Substitutions in a minibinder against an Exiguobacterium GCN5-related N-acetyltransferase

The starting design was a 64-residue minibinder that rested its second helix and several loop residues against the target, a GCN5-related N-acetyltransferase from Exiguobacterium. All structures and binding outcomes described here were computed, and none was measured.

Target sequence: MEIRIIQAPEVISLRHEVLRPNQPIEMCTYPDDQREGTFHLGGIKDGHIVAVGTFIQRSHETYPELTYQLRGMATSPAVRGEGYGKALLEEARNRLKAQGADGWWCNARLVAVPFYERLGLTVASESFEIEGIGPHHIMVDRF

Starting design: VSYASVNAYGGYTPDAAFALFRALFRKGWTRERVRELYRQNRGFFVRVSDEELEAILDRLEALQ

This is the structural model for those sequences.
């Protein structure tokens, strides 16, 4: 299973298809996609990007030791259940540990919480709404 | 979203969606709030048709 660094334009299609299919594609470009310290990972199957995730160098206000934000995690329906999302996050974790980062955080959709829990992230907030995309929790992982 | 074929993030199966929505009903969620969750997260529910959603919700209301 191949996981590699990809470029910011390469994450957009899957973000749109999986995370925001009923919104304009412009909603799938994040301001921080080009931020210094940000990197993007892609899962590759048969020469195609089938999973994406974005790791933004940004400390959480409440957990300032957690210096990376995970955003835009998406896996193609064609490879669901094949472990690409898990492999992508494991590669990201290994890279961040090697850089000396202490952990990461995300605003996880309510429906994604069980996935992140199985990968060792823990819920760190009560539910909150993000306009247009629904209920979320802050989730954290310390290395 | 594809994490494992049998859990909520391999894309919800109808059975996994039933379990999620039952838990939300027990927390006091309304049918319409669950519909909104489904619409907002359609990429997680590609294995649950609109017809299956309504059938699940009918079953859950009958259990209350």
């Amino acid at each position: 299973m191949e996981i590699r660094i990809i470029q910011a334009p390469e994450v957009i299609s899957l973000r749109h298809e999986v995370l925001r299919p009923n919104q304009p594609i412009e909603m799938c470009t994040y301001p921080d996609d080009q931020r210094e310290g940000t990197f993007h990972l892609g899962g590759i199957k048969d020469g195609h990007i089938v999973a994406v995730g974005t790791f933004i160098q940004r400390s959480h206000e409440t957990y300032p030791e957690l210096t990376y934000q995970l955003r835009g995690m998406a896996t193609s329906p064609a490879v669901r259940g094949e472990g690409y999302g898990k492999a992508l996050l494991e590669e990201a974790r290994n890279r961040l540990k090697a850089q000396g980062a202490d952990g990461w955080w995300c605003n996880a959709r309510l429906v994604a919480v069980p996935f992140y829990e199985r990968l060792g992230l823990t819920v760190a907030s009560e539910s909150f709404e993000i306009e247009g995309i629904g209920p979320h929790h802050i989730m954290v992982d310390r290395f | 979203v594809s994490y494992a074929s049998v859990n909520a993030y391999g894309g919800y199966t109808p059975d996994a969606a039933f379990a999620l929505f039952r838990a939300l009903f027990r927390k006091g969620w309304t049918r319409e709030r669950v519909r909104e969750l489904y619409r907002q997260n359609r990429g997680f529910f590609v294995r649950v048709s609109d017809e299956e959603l309504e059938a699940i919700l009918d079953r859950l209301e009958a259990l209350q």

Target V111 lay at the centre of the interface, surrounded by binder Y12, L37, N41, F44 and F45. Binder Q40 and N41 hydrogen-bonded to target R109, binder W29 lay against target L110, and binder Y9 covered target P114 and F115. Below, residues belong to the binder unless assigned to the target, and the parent is the best design at the time of each step.

1. N to A at position 7, with G to H at position 11, underperformed the starting design in silico. Neither new residue held a stable contact, the faint touch of G11 on target R80 disappeared, and the binder adopted a different pose. The local contacts offered little explanation for the decline.

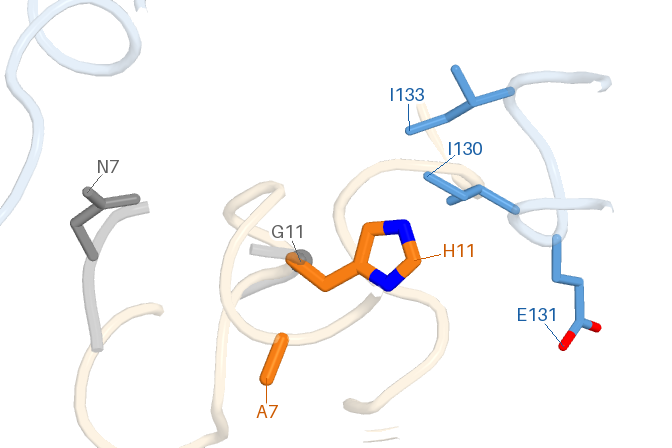
Positions 7 (N to A) and 11 (G to H) in superposed binders, with old side chains gray, new ones orange, and target I130, E131 and I133 blue. The close-ups each come from a single predicted structure, whose polar contacts are dashed; only those that persist from model to model count as bonds in the text.

2. Y to N at position 9 was predicted to be tolerated. The pose shifted, and packing against target P114 and F115 gave way to contact with target P77 and a backbone hydrogen bond to target R80, apparently an even trade. As with every neutral result, the parent was retained.

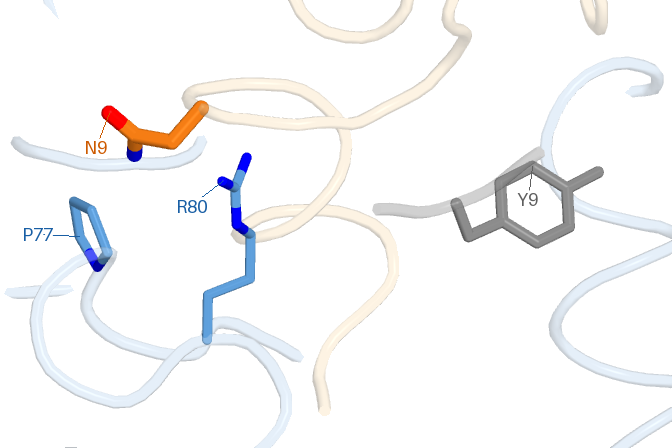
Y to N at position 9, with target P77 and R80.

3. S to K at position 2, with Y to H at position 9, made no appreciable predicted difference. Position 2 had no lasting contact either way, while H9 lay against target R80 and G81 in a shifted pose. The tyrosine's original packing again seemed replaceable.

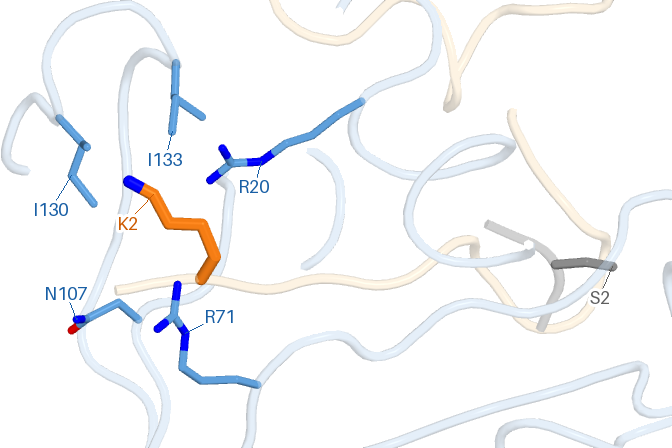
S to K at position 2, with target R20, R71 and N107.

4. Y to Q at position 9, with F to M at position 44, was predicted to be severely damaging. The variant could not be placed reliably on the target. Because position 9 had accepted other polar residues, loss of the F44 ring from target R109, V111 and A112 was the likelier cause, although it was not tested alone.

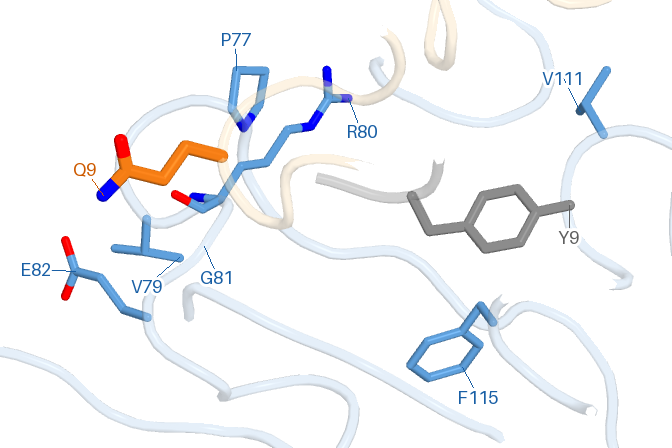
Y to Q at position 9, overlaid on the parent's pose, with target R80, G81 and F115.

5. I to M at position 56 was neutral in silico. Neither side chain at this third-helix site engaged the target steadily. A shift in pose brought V46 against target P77 and R47 against target R80, without net benefit.

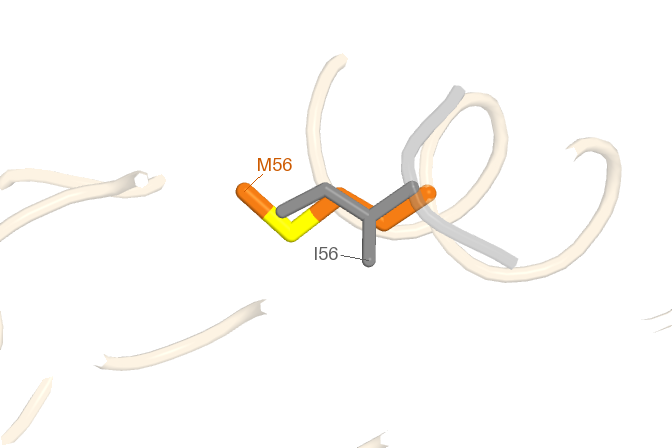
I to M at position 56, with no target residue near enough to show.

6. Q to R at position 40 was predicted to be tolerated. This second-helix residue exchanged its backbone hydrogen bond to target R109 for packing against target G132. New contacts at the binder's N-terminus may have offset those lost by Y9, W29 and F44.

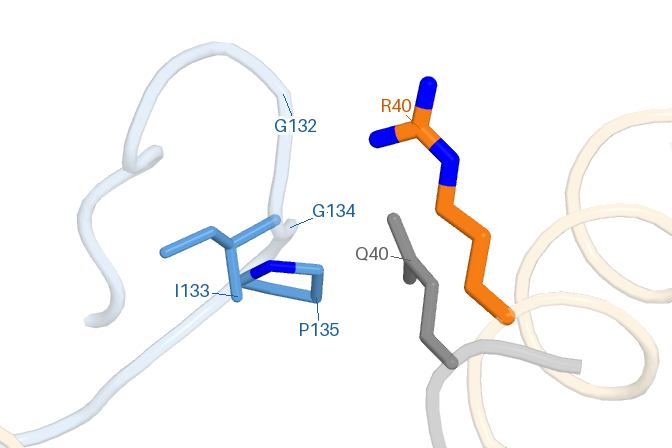
Q to R at position 40, with target G132 through P135.

7. S to W at position 2 left the prediction essentially unchanged. The indole reached target R71, where serine had no regular partner, but the added contact brought no advantage.

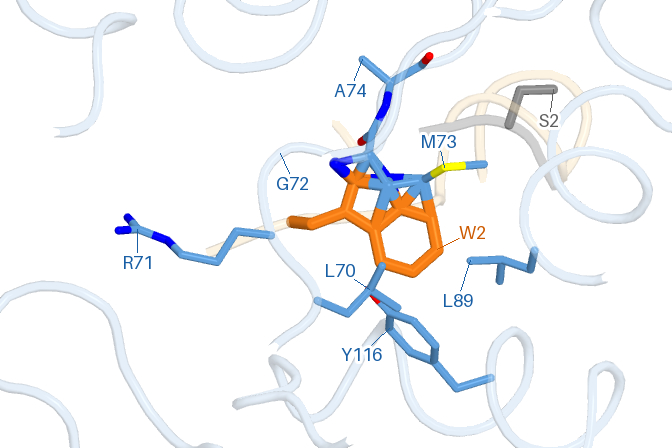
S to W at position 2, with target R71, M73 and Y116.

8. A to V at position 4 matched the parent in silico. Alanine had made no persistent contact and valine only grazed target R71 and G72, probably burying too little surface to matter.

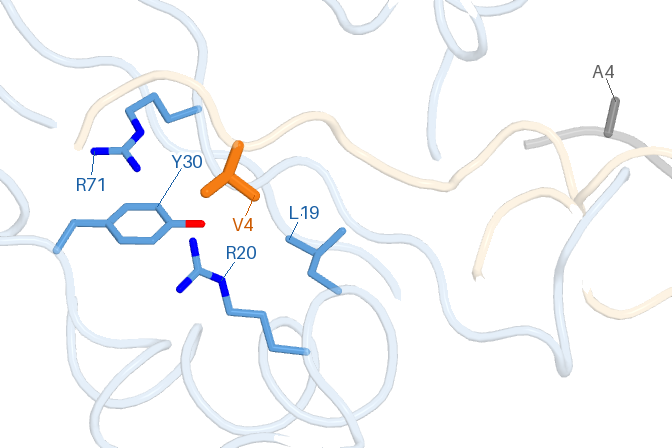
A to V at position 4, with target L19, R20 and R71.

9. Y to D at position 9, with G to H at position 11, outperformed the parent in silico and replaced it. In a shifted pose, D9 left the tyrosine's site to meet target T75 and hydrogen-bond to the backbone of target G81, a natural partner for a carboxylate. H11 bonded to the backbone of target T75 and lay against target P77 and R80, while N7 gained a backbone hydrogen bond to target R118. Since H11 had found no partner in step 1, the two loop substitutions may have cooperated.

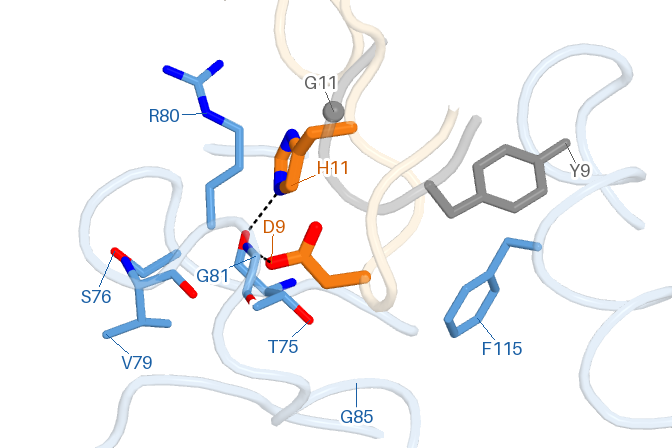
Positions 9 (Y to D) and 11 (G to H), with target T75, R80 and G81.

10. Y to W at position 12 was predicted to be tolerated. Tryptophan preserved both the packing and the hydrogen bond to the backbone of target V111, consistent with both residues being aromatic donors. It also reached target P114, but H11 lost contact with target P77.

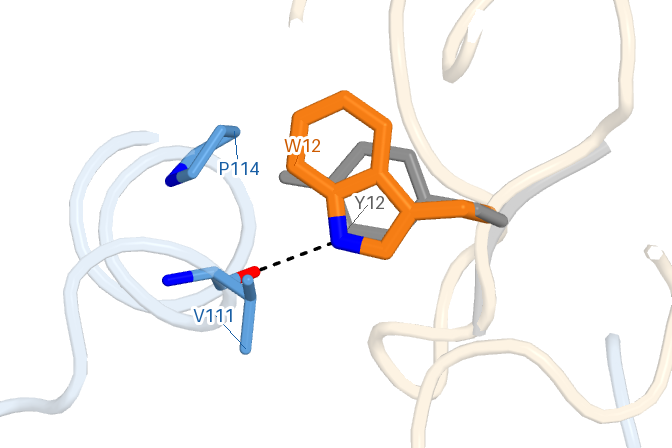
Y to W at position 12, with target V111 and P114.

11. N to D at position 7, with G to F at position 10, was predicted to be damaging. The pose shifted, position 7 moved from target G81 and R118 to target V18, and F10 covered target P114 and F115. D9 and H11 both lost their hold on target T75, suggesting that the new packing came at the expense of the loop's fit.

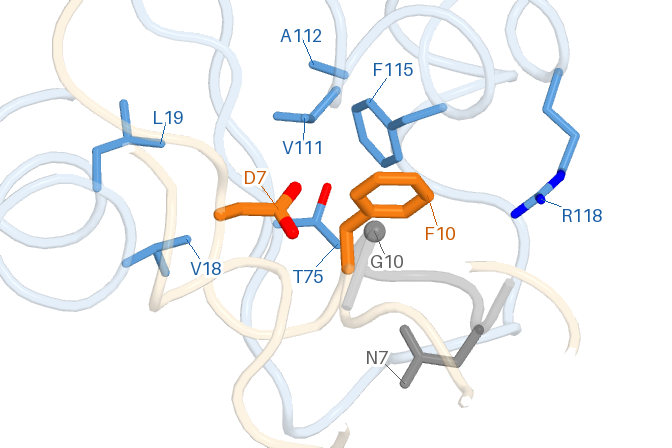
Positions 7 (N to D) and 10 (G to F), with target V18, F115 and R118.

12. G to S at position 10, with R to L at position 39, underperformed in silico. Serine, like glycine, merely brushed target F115, and L39 lacked the arginine's marginal contact with target N22. As the pose shifted, N7 lost its bond to target R118 and D9 its packing against target T75. The loop may need glycine's conformational freedom, though neither replacement of G10 was made alone.

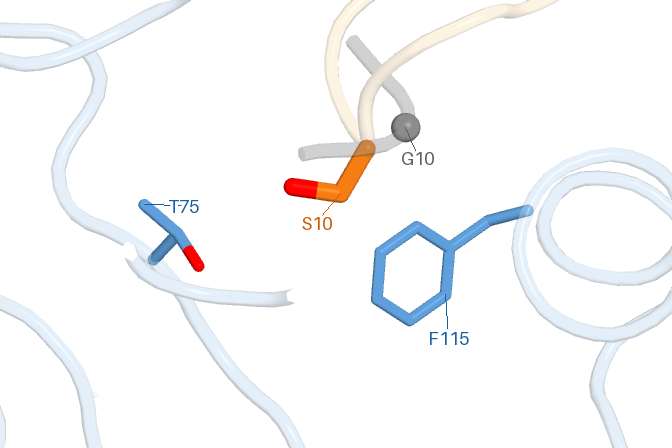
G to S at position 10, with target T75 and F115.

13. Y to F at position 3, with G to L at position 43, was computed to be damaging. F3 stayed on target P114, and L43 added packing against target V18 and P77. However, D9 lost its contact with target T75, and H11 its contacts with target T75 and P77, so the leucine may have crowded the loop out.

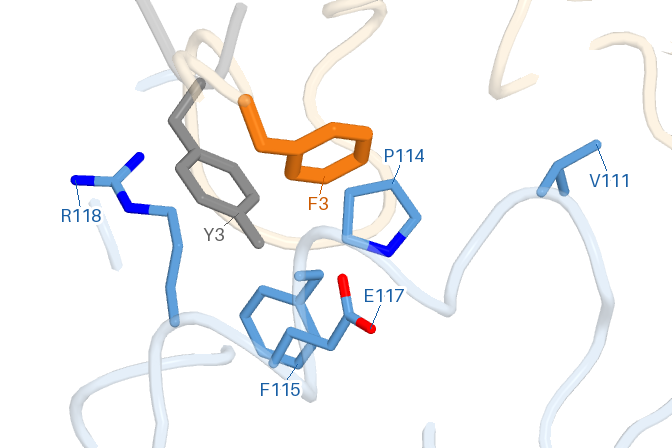
Y to F at position 3, with target P114, F115 and R118.

14. R to E at position 39, with N to E at position 41, underperformed by a wide margin in silico. E39 had no stable partner. E41 turned the hydrogen bond with target R109 into a salt bridge, but Q40 lost its own bond to that arginine and H11 came off target R80. Burying a charge beside the nonpolar target V111 may have cost more than the salt bridge returned, although the charge reversal at position 39 could also have contributed.

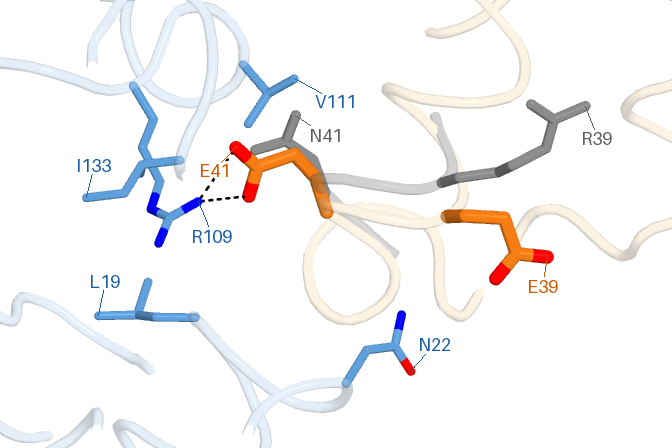
Positions 39 (R to E) and 41 (N to E), with target N22, R109 and V111.

15. N to A at position 7, with V to P at position 46, was predicted to be tolerated. A7 gave up contact with target G81 and the bond to target R118, suggesting that these were dispensable. Proline took over valine's contact with target P77, and H11 gained packing against target T75.

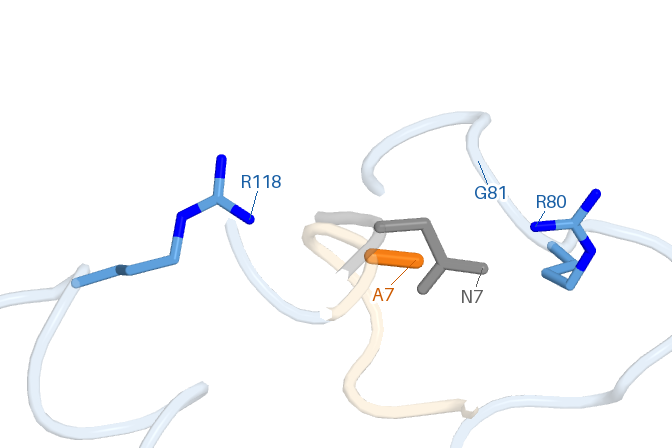
N to A at position 7, with target R80, G81 and R118.

16. A to E at position 16 was predicted to be advantageous and was carried forward. Alanine in the first helix had not engaged the target, whereas glutamate formed a salt bridge with target R80. That arginine also lay close to binder R47, so the acid may have eased repulsion between the two positive charges.

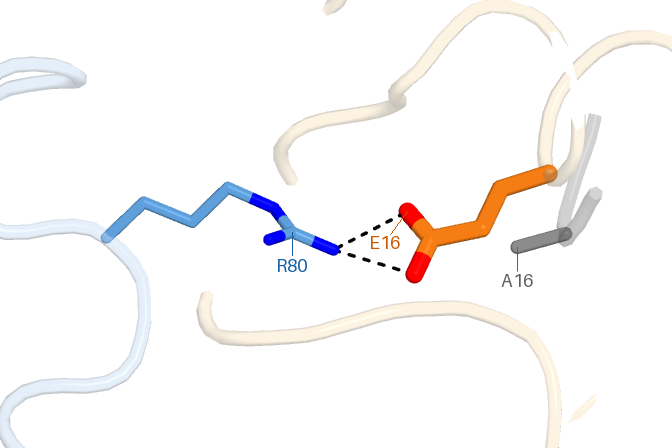
A to E at position 16, with target R80.

17. N to A at position 7, with F to Y at position 44, outperformed in silico and became the parent. Y44 kept the ring's contacts with target V18, L19, R109 and V111, and position 7 remained peripheral. The N-terminus rearranged: Y3 left target P114 to pack against and hydrogen-bond with target H137, and V6 met target R118 as A4 lost its bond there. The neutral result with A7 in step 15 hinted at a role for Y44, but the backgrounds differed and neither substitution could take sole credit.

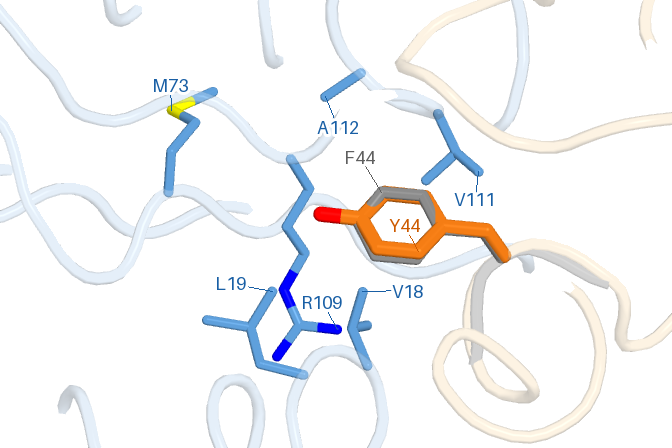
F to Y at position 44, with target V18, L19, R109 and V111.

18. F to L at position 45, with R to E at position 47, was predicted to be highly damaging, and no dependable pose emerged. F45 had rested on target V111, while R47 had hydrogen-bonded to the backbone of target P77 and lain along target R80. Glutamate would remove the like-charge pairing but could not donate that bond. Either this loss or that of the aromatic ring might have been responsible.

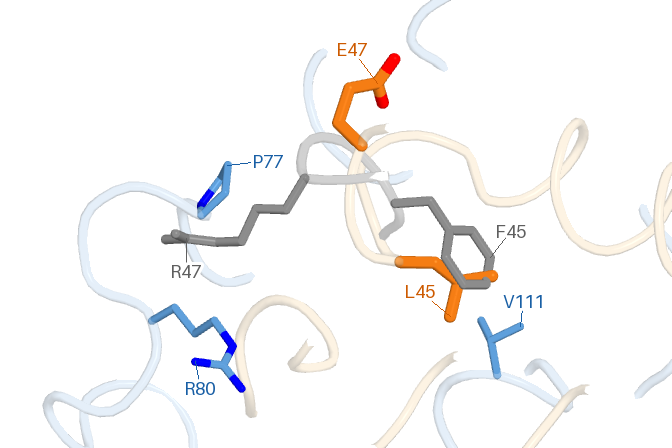
Positions 45 (F to L) and 47 (R to E), overlaid on the parent's pose, with target P77, R80 and V111.

19. D to N at position 9, with E to K at position 16, greatly underperformed in silico. N9 kept neither the packing against target T75 nor the bonds to the backbone of target G81 and G85, and K16 lost the salt bridge with target R80. The pose shifted, and Y3 lost contacts too. This region appeared to favor negative charge, although the two effects were not separated.

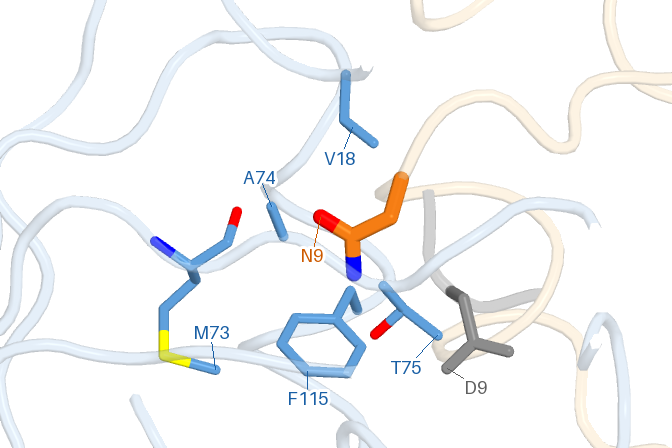
D to N at position 9, with target M73, A74 and T75.

The best design was that of step 17, which far outperformed the start in silico and had a confidently predicted interface. It carried A7, D9, H11, E16 and Y44.

Final design: VSYASVAADGHYTPDEAFALFRALFRKGWTRERVRELYRQNRGYFVRVSDEELEAILDRLEALQ

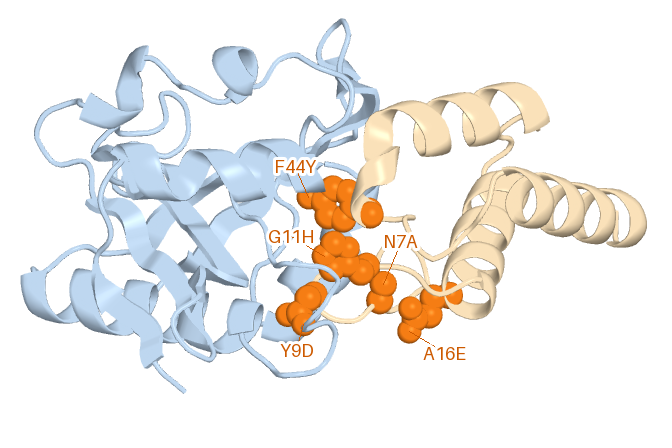
The final complex, with the target pale blue, the binder pale orange and side chains that differ from the start as orange spheres.

Overall, the predictions favored a binder that held two neighboring sites. Around target L110 and V111, they favored aromatic and aliphatic side chains (Y or W at position 12, W29, L37, an aromatic ring at position 44, and F45), with neutral N41 bonding to target R109. Along target T75 to G85, they favored polar partners: D9, H11 and R47 for the target's backbone, and E16 for target R80.

The changes to avoid were all inferred from paired substitutions. The predictions disfavored replacing the glycines at positions 10 and 43, removing the rings at 44 and 45, placing acids at 39, 41 and 47, and removing the acids at 9 and 16. Extra packing alone brought no predicted benefit, and designs that gained it while loosening D9 and H11 fared worse.